Replacing residues in a nanobody that binds a CRM domain

The target is a CRM domain-containing protein from Thermoprotei, and the chain used here may be only one domain of it. CRM domains are known as RNA-binding modules.

Target sequence: MSSEKEFRRKLERRDVNRIMSTEKAVIRIGVKGLTEGLLNEIKRQLNARGVIKIRVLKSVREKITEEDLKEFLRKINARIISRRGYVYLVAKT

The binder is a nanobody, a single antibody domain of 126 residues.

Starting binder sequence: QVQLQESGGGLVAAGGSLRLSCAASGNISNISVVGWYRQAPGKERELVASITILDLTNYADSVKGRFTISRDNAKNTVYLAMASLKPEDTAVYYCAAVANRDGVFLRPKEEEYDYWGQGTQVTVSS

Co-folded model of the target and the binder:
Amino acid sequence: MSSEKEFRRKLERRDVNRIMSTEKAVIRIGVKGLTEGLLNEIKRQLNARGVIKIRVLKSVREKITEEDLKEFLRKINARIISRRGYVYLVAKT
Amino acid sequence: QVQLQESGGGLVAAGGSLRLSCAASGNISNISVVGWYRQAPGKERELVASITILDLTNYADSVKGRFTISRDNAKNTVYLAMASLKPEDTAVYYCAAVANRDGVFLRPKEEEYDYWGQGTQVTVSS
């Protein structure tokens, strides 16, 4: 149980690269910003998928720093595990 | 349709502490961000700290580690706890609120704040 749980929480670099290059962003952050509704949707997607891609749209990139996004995700025990531009790969902590 | 009332200002010795309060009334369900600004004589008004309805907080570098913003939903009040006060913290402190149902951002521009209080004077003596 513990070993399998630890394996599920750690992604190999090869898996991260594949996910970042091939899968669509599940959640887009736009003009609505960092809302409770967005946080709840991220939580639902993480529970269903284990790891998700989040895209910060160009229109709001100057309004949301990476640190803001980190603090926001921490509210649901999630963290950024990889970044490519304004696309973030996010998993549970 | 939101009224903001600051309180808690006054004269305090350097190294001392104060807690400012910002009581909100009216149609407050639409408030998404509350910020504390300050303006010293001869200077432009500057953001001190802000807090969202999810308790995400932002602080100016000059106050980080010394000031804490928090909120009490039961009292519809936002607080600014100020510790280790310095003479350069002397200013009029303003509470401000963004009423924005469609967008919640931790760093609104000053012009995006829809409601402002009257200000409360904080004077830190050396």
């Amino acid at each position: 149980m513990s070993s399998e749980k630890e394996f599920r929480r750690k992604l190999e670099r090869r898996d991260v690269n594949r996910i970042m290059s091939t899968e669509k962003a599940v959640i887009r952050i736009g003009v609505k910003g960092l809302t409770e509704g967005l946080l709840n949707e991220i939580k639902r997607q993480l529970n269903a998928r284990g790891v998700i891609k989040i895209r910060v749209l160009k229109s709001v990139r100057e309004k949301i720093t990476e640190e803001d996004l980190k603090e926001f995700l921490r509210k649901i025990n999630a963290r950024i595990i990889s970044r490519r531009g304004y696309v973030y790969l996010v998993a549970k902590t | 349709q939101v009224q903001l009332q600051e309180s808690g200002g006054g004269l305090v010795a350097a190294g001392g502490s104060l807690r400012l309060s910002c009581a909100a009334s009216g149609n407050i369900s639409n408030i998404s961000v509350v910020g504390w600004y300050r303006q010293a004589p001869g200077k432009e008004r500057e953001l001190v700290a802000s807090i969202t309805i999810l308790d995400l907080t932002n602080y100016a570098d000059s106050v980080k580690g010394r000031f804490t913003i928090s909120r009490d939903n039961a009292k519809n009040t936002v607080y600014l706890a100020m510790a280790s006060l310095k003479p350069e913290d002397t200013a009029v402190y303003y509470c401000a609120a963004v009423a924005n149902r469609d967008g919640v951002f931790l760093r609104p521009k000053e012009e995006e704040y829809d409601y402002w209080g009257q200000g409360t004077q904080v004077t830190v003596s050396s």

Residues in both chains are counted sequentially from the first one shown, so the nanobody numbers do not follow an antibody numbering scheme. The structures are computed models, and whether each replacement helps, harms or leaves binding unchanged was also judged by computation, not by experiment.

The site on the target combines two kinds of surface. One is helical and includes Glu36, Leu39, Lys63, Asp68, Glu71, Phe72 and Lys75. The other is made of loops: Gly30 to Thr35, Val60, and Ile64 with Thr65. Greasy patches therefore lie among charged groups of both signs.

The starting nanobody meets this site with two of its loops. In CDR2, Leu54 rests against the target's Glu36 and Phe72, Leu56 covers Glu71, Phe72 and Lys75, and the backbone of Thr57 hydrogen-bonds to Glu71. In CDR3, Val104 pairs backbone to backbone with the target's Lys32 and Leu34, while its side chain lies on Leu34 and Thr35. Phe105 reaches the broadest patch: Val31, Lys32, Gly33, Val60, Lys63 and Ile64. Leu106 lies against Asp68, and Arg107 forms a salt bridge with Asp68 and also contacts Thr65. Each candidate below alters the working design, which is the best nanobody found up to that point.

The first candidate carries p.Leu106Phe, in CDR3. The leucine rests on the target's Asp68, and the replacement puts a larger, aromatic side chain there. The candidate is a poorer predicted binder, so Leu106 stays. The model finds no trustworthy placement for the phenylalanine version, so there are no new contacts to read. One possible reason is that the added bulk is hard to fit at this spot.

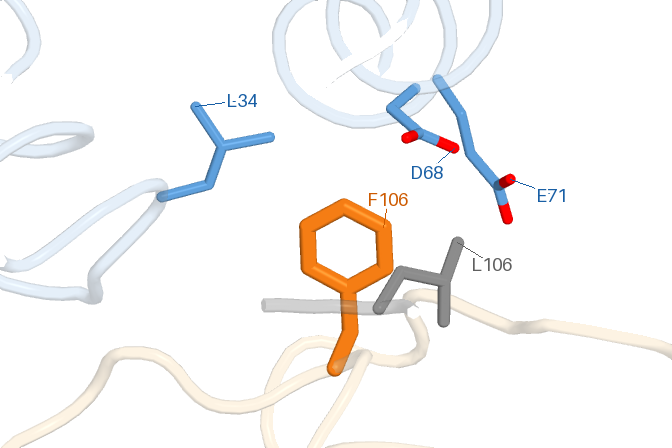
Close-up of p.Leu106Phe, with the old side chain in gray, the new one in orange, and the target's Leu34, Asp68 and Glu71 in blue. Throughout, dashed lines are the polar contacts of just the one model drawn; some don't hold up in repeat predictions, and the text doesn't count them.

The next candidate carries p.Arg101Lys, near the start of CDR3. Arg101 has no lasting contact with the target, and the replacement keeps the positive charge on a different side chain. The candidate is predicted to improve binding, and Lys101 enters the working design. The lysine has no lasting contact either, so the interface does not explain the gain.

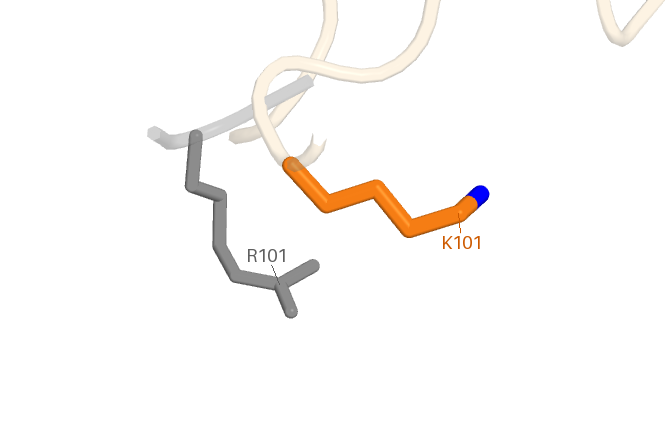
Close-up of p.Arg101Lys, with the old binder laid onto the new pose and no target residue close enough to be drawn.

Gly103 sits in CDR3 just before the Val104 and Phe105 pair, and it only grazes the target's Val31 and Lys32. The candidate here is p.Gly103Asp, which adds a negatively charged side chain close to a lysine. Predicted affinity decreases sharply, and glycine is kept. Opposite charges might have been expected to attract, but the model reaches no dependable arrangement for this version, and the contacts offer no explanation for the loss.

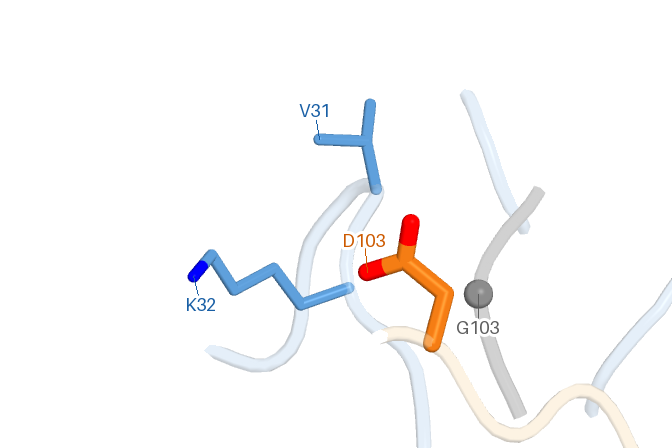
Close-up of p.Gly103Asp beside the target's Val31 and Lys32.

In CDR2, p.Leu56Met exchanges one greasy side chain for another that is longer and unbranched. Leu56 covers the target's Glu71, Phe72 and Lys75. The replacement is predicted to strengthen binding, and Met56 joins Lys101 in the working design. Methionine keeps Glu71 and Phe72, gives up Lys75, and adds Leu34 and Asp68. A flexible side chain that reaches a second greasy residue, Leu34, may account for the gain.

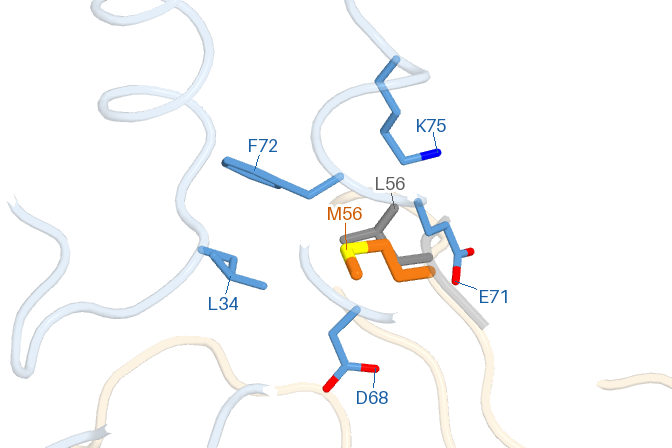
Close-up of p.Leu56Met with the target's Leu34, Asp68, Glu71, Phe72 and Lys75.

Attention moves to Arg107, at the far end of the CDR3 contact stretch, where it forms a salt bridge with the target's Asp68. The candidate p.Arg107Tyr puts a neutral aromatic ring in its place. The result is a large predicted loss, and the arginine remains. No reliable pose emerges for the tyrosine version. Tyrosine carries no positive charge to answer Asp68, which probably contributes to the loss.

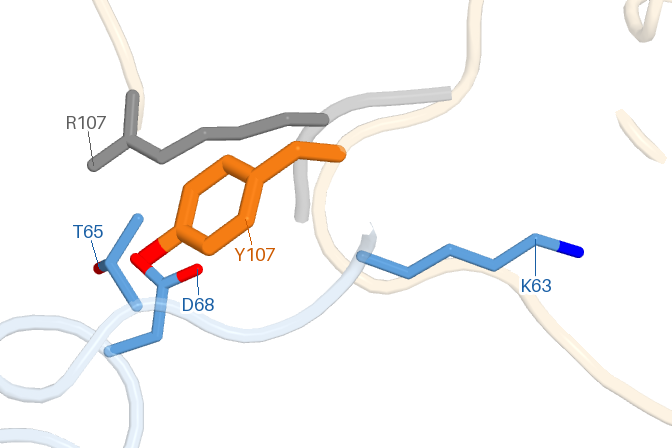
Close-up of p.Arg107Tyr, with the variant laid onto the earlier design's pose near the target's Lys63, Thr65 and Asp68.

The same position is tested with p.Arg107Phe, again in place of the arginine that pairs with Asp68. This ring lacks even tyrosine's hydroxyl group. The candidate is a much poorer predicted binder, and Arg107 stays. Once more the model cannot settle the complex with confidence. The likely reason is similar: a greasy ring cannot replace a positive charge facing an aspartate.

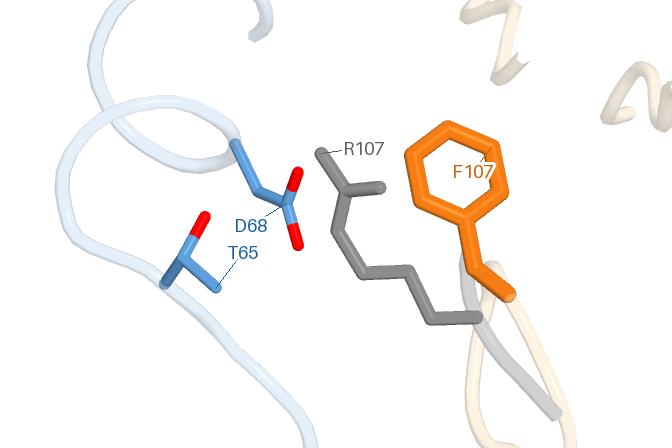
Close-up of p.Arg107Phe, with the variant laid onto the earlier design's pose near the target's Thr65 and Asp68.

Back at Gly103, which only brushes Val31 and Lys32, the candidate is p.Gly103Arg. It introduces a long, positively charged side chain into a neighborhood that already holds the target's Lys32 and Lys63. Predicted affinity increases by a wide margin, and Arg103 is carried forward with Lys101 and Met56. The arginine itself lies near Lys63, a pairing of like charges that should not help. Around it, the binder's Asp102 and Phe105 now both lie against Lys32, while Leu106 loses its contact with Asp68. The improved contacts with Lys32 may be part of the reason, but they do not clearly account for so large a gain.

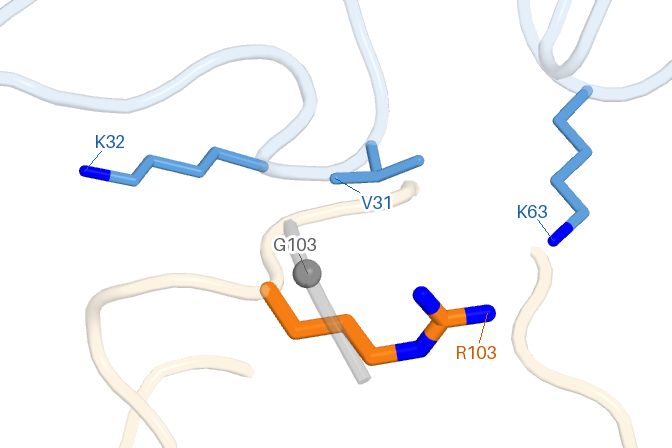
Close-up of p.Gly103Arg with the target's Val31, Lys32 and Lys63.

The next candidate, p.Leu54Ser, is in CDR2. In the working design Leu54 lies against the target's Glu36, Leu39 and Phe72, and its backbone hydrogen-bonds to Lys75. Serine is smaller and polar. The candidate is predicted to impair binding, so leucine is retained. Serine makes only slight contact with Leu34, Thr35, Glu36, Phe72 and Lys75, and the backbone bond to Lys75 now comes from the neighboring Asp55. The loss of greasy surface against Leu39 and Phe72 is a reasonable explanation.

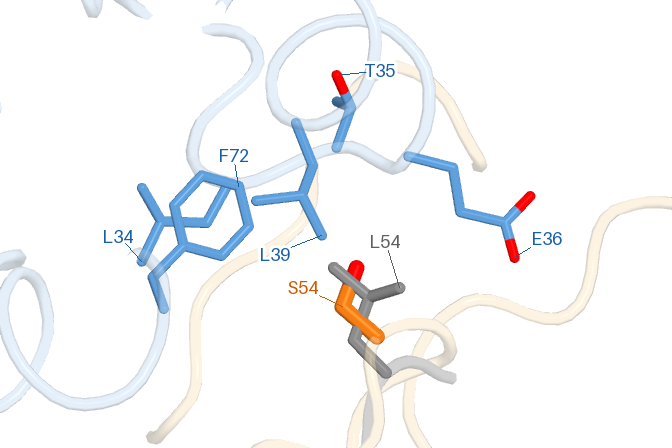
Close-up of p.Leu54Ser with the target's Leu34, Thr35, Glu36, Leu39 and Phe72.

Lys101, which at most skims the target's Thr35, is then cut back to a small neutral side chain by p.Lys101Ala. The predicted affinity is essentially unchanged, and the working design keeps its lysine. Alanine skims Thr35 in the same way, while Leu54 picks up a contact with Lys75. With so little target contact from either side chain, a neutral outcome is unsurprising, and it suggests that a positive charge is not essential here.

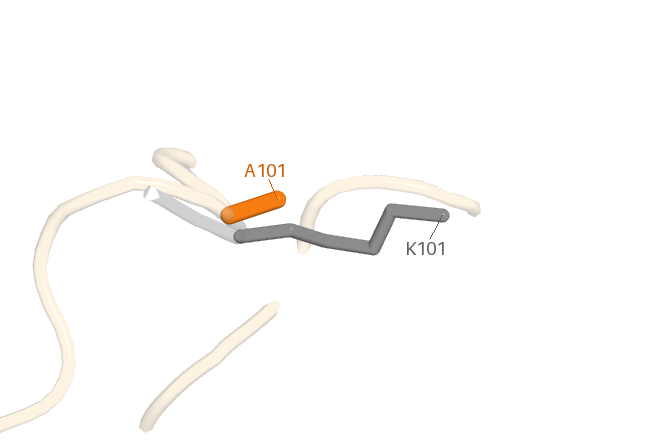
Close-up of p.Lys101Ala, with no target residue close enough to be drawn.

Now that Arg103 is in place, p.Met56Leu tests leucine again at position 56. Methionine touches the target's Leu34, Asp68, Glu71 and Phe72. The candidate is predicted to bind about as well as the working design, which keeps Met56. Leucine holds on to Leu34, Glu71 and Phe72, exchanges Asp68 for Lys75, and is accompanied by a restored contact between Leu106 and Asp68. Both side chains are greasy and similar in size, which fits the close result.

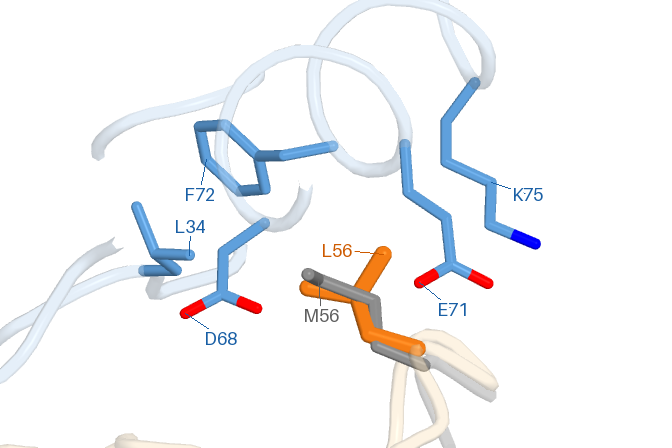
Close-up of p.Met56Leu with the target's Leu34, Asp68, Glu71, Phe72 and Lys75.

Val104 pairs backbone to backbone with the target's Lys32 and Leu34, and its side chain covers Leu34 and Thr35. The candidate p.Val104Ile makes that side chain slightly larger. The prediction shows no meaningful change, and valine stays. The backbone pairing survives and the contact with Thr35 remains, though the one with Leu34 is no longer seen. Isoleucine is close to valine in shape and greasiness, which probably explains why it is tolerated.

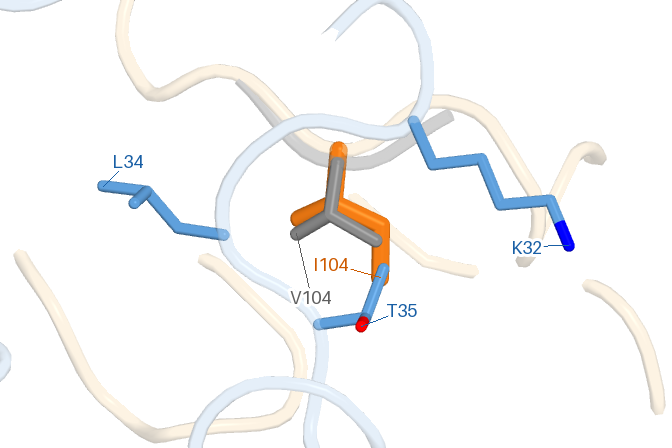
Close-up of p.Val104Ile with the target's Lys32, Leu34 and Thr35.

At position 54, p.Leu54Ala replaces the leucine that covers Glu36, Leu39 and Phe72 and whose backbone bonds to Lys75. Alanine is nonpolar but much shorter. This is a poorer predicted binder, and Leu54 remains. Alanine merely grazes Leu34, Glu36, Phe72 and Lys75. Asp55 again supplies the backbone bond to Lys75, while Met56 shifts from Leu34 toward Lys75. Alanine avoids serine's polarity yet still loses, so the missing bulk probably matters.

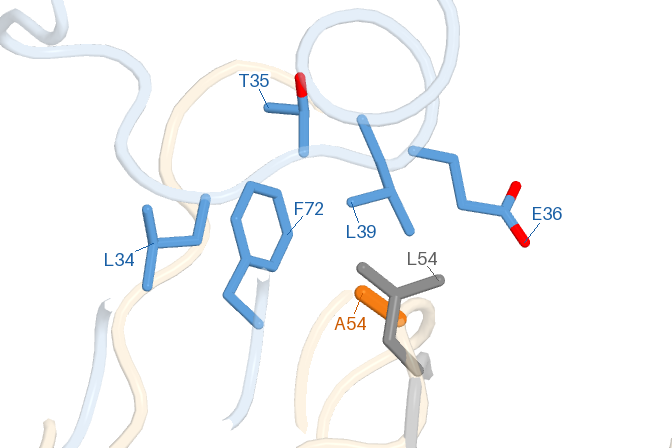
Close-up of p.Leu54Ala with the target's Leu34, Thr35, Glu36, Leu39 and Phe72.

A further candidate, p.Val104Gly, removes the side chain that lies on Leu34 and Thr35 and leaves only backbone at this position. It is predicted to weaken binding, and Val104 is kept. Both backbone hydrogen bonds, to Lys32 and Leu34, persist. Asp102 even forms a salt bridge with Lys32, and Arg103 no longer sits near Lys63. These changes do not rescue the candidate, so the lost side-chain packing is the likeliest cause.

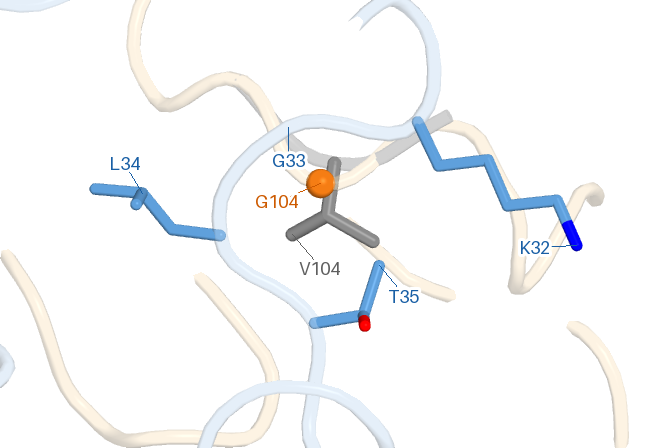
Close-up of p.Val104Gly with the target's Lys32, Gly33, Leu34 and Thr35.

Arg107 and its salt bridge with Asp68 are tested again by p.Arg107Asn, which offers a shorter side chain that is polar but uncharged. The candidate is a poorer predicted binder, and the arginine stays. Asparagine finds no lasting partner on the target. Its lack of positive charge probably matters, and its polarity does not make up for that.

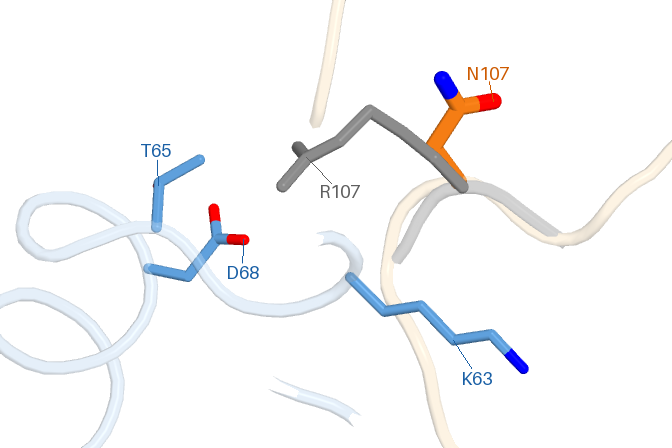
Close-up of p.Arg107Asn with the target's Lys63, Thr65 and Asp68.

Phe105 covers the target's Val31, Lys32, Gly33, Val60, Lys63 and Ile64. The replacement p.Phe105Tyr keeps the aromatic ring and adds a hydroxyl group. Predicted affinity decreases, and phenylalanine is retained. The tyrosine side chain gains a hydrogen bond to the backbone of Val31 and still lies on Gly33, Val60, Lys63 and Ile64, but its packing on Val31 and Lys32 is gone. Asp102 also gains a salt bridge with Lys32. The new polar contacts evidently do not repay the cost, which may come from placing a polar group in a largely greasy setting.

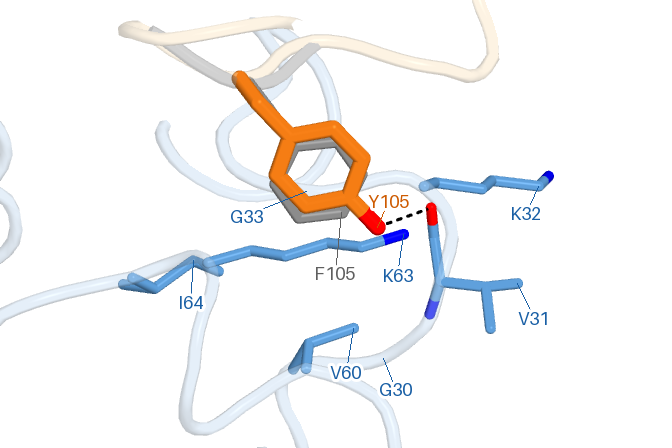
Close-up of p.Phe105Tyr with the target's Gly30, Val31, Lys32, Gly33, Val60, Lys63 and Ile64.

The candidate p.Val104Leu returns to the position that pairs with Lys32 and Leu34 and covers Leu34 and Thr35. Leucine is as greasy as isoleucine and has the same number of atoms, arranged differently. The outcome is a large predicted loss, and valine stays. The backbone pairing is intact and the side chain still touches Thr35, the same contacts seen with isoleucine. The contacts therefore do not explain the drop, although a difference in side-chain shape may be involved.

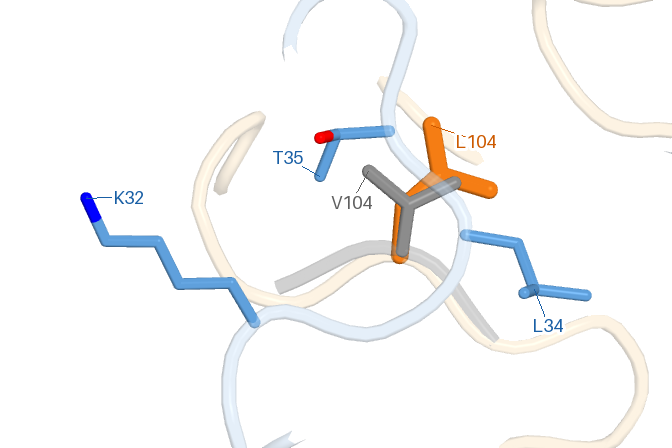
Close-up of p.Val104Leu with the target's Lys32, Leu34 and Thr35.

At the Asp68 salt bridge, p.Arg107Thr puts a small, neutral, polar side chain in place of Arg107. It is predicted to impair binding severely, and the arginine is kept. Threonine makes only passing contact with the target's Lys63 and no longer engages Asp68. Losing the charge pair again offers the simplest reading.

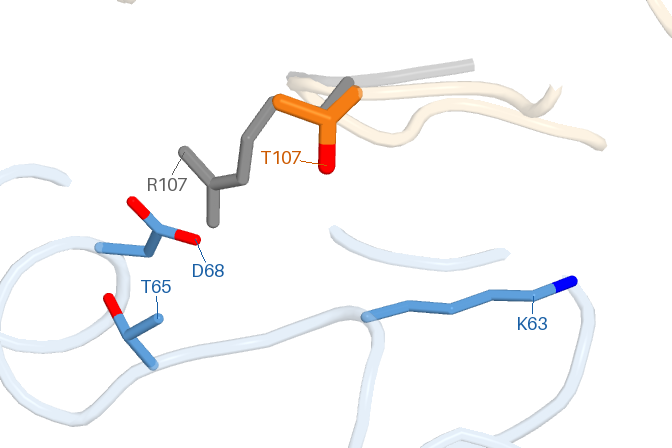
Close-up of p.Arg107Thr with the target's Lys63, Thr65 and Asp68.

In CDR2, p.Met56Ile replaces the methionine that touches Leu34, Asp68, Glu71 and Phe72 with a branched greasy side chain. Predicted binding holds level, and Met56 remains in the working design. Isoleucine keeps Glu71 and Phe72 but not Leu34 or Asp68, while Leu106 regains its contact with Asp68. The shared greasy character of the two side chains may be what preserves the prediction.

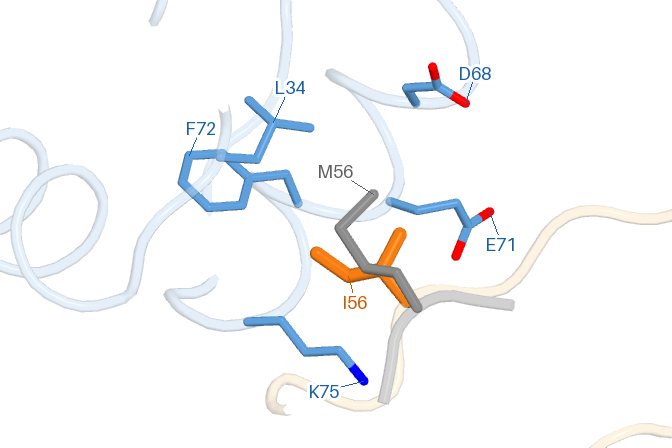
Close-up of p.Met56Ile with the target's Leu34, Asp68, Glu71, Phe72 and Lys75.

The last candidate, p.Phe105His, again alters the residue that covers Val31, Lys32, Gly33, Val60, Lys63 and Ile64. Histidine is aromatic but smaller and more polar. Predicted affinity falls steeply, so Phe105 stays. The histidine side chain hydrogen-bonds to the backbone of Val31, but its packing shrinks to Lys63 alone. Leu54 gains a contact with Lys75. The loss of greasy contact around Phe105 is the probable reason.

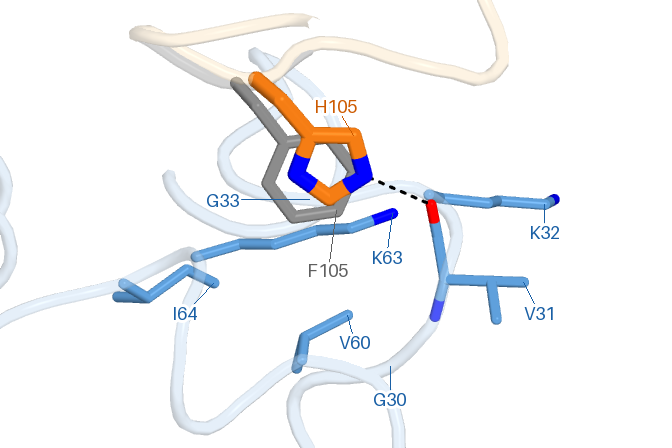
Close-up of p.Phe105His with the target's Gly30, Val31, Lys32, Gly33, Val60, Lys63 and Ile64.

The best design overall is therefore the starting nanobody with p.Leu56Met/p.Arg101Lys/p.Gly103Arg. It is a far better predicted binder than the start, and its modelled interface is confident.

Final binder sequence: QVQLQESGGGLVAAGGSLRLSCAASGNISNISVVGWYRQAPGKERELVASITILDMTNYADSVKGRFTISRDNAKNTVYLAMASLKPEDTAVYYCAAVANKDRVFLRPKEEEYDYWGQGTQVTVSS

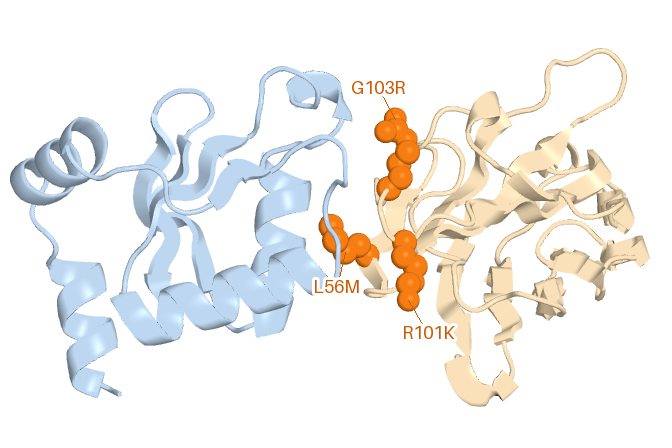
The whole final complex, with the target in pale blue, the binder in pale orange, and the side chains that differ from the start shown as orange spheres.

Taken together, the predictions favor a binder that fills this target's greasy patches and answers Asp68 with a positive charge. Position 105 carries the broadest contact and favors phenylalanine. Tyrosine and histidine each gain a hydrogen bond to Val31 and still lose, so a new polar contact there should not be assumed to pay for lost packing. Position 54 favors a full-sized greasy side chain against Glu36, Leu39 and Phe72, since alanine and serine both fall short. Position 56 is more forgiving: methionine is favored over leucine before Arg103 is present, but afterward leucine, isoleucine and methionine are predicted to be about equal.

Position 104 favors valine or isoleucine. Glycine and leucine are both worse although the backbone pairing with Lys32 and Leu34 survives, so keeping those bonds is not enough. Position 107 favors arginine opposite Asp68, and all four neutral replacements lose, whether aromatic or polar. Lysine is not tested there, so whether any positive charge would serve remains open. At position 106, leucine is preferred to phenylalanine, the only alternative tried.

Two lessons need more caution. Position 103 strongly favors arginine over glycine and disfavors aspartate, even though the target's nearby lysines would suggest the reverse, so simple charge matching is a poor guide there. Position 101 favors lysine over arginine, while alanine does as well as lysine, and no target contact explains why. For this target, the predictions advise against shrinking Leu54, adding polarity at Phe105, or giving up the charge at Arg107.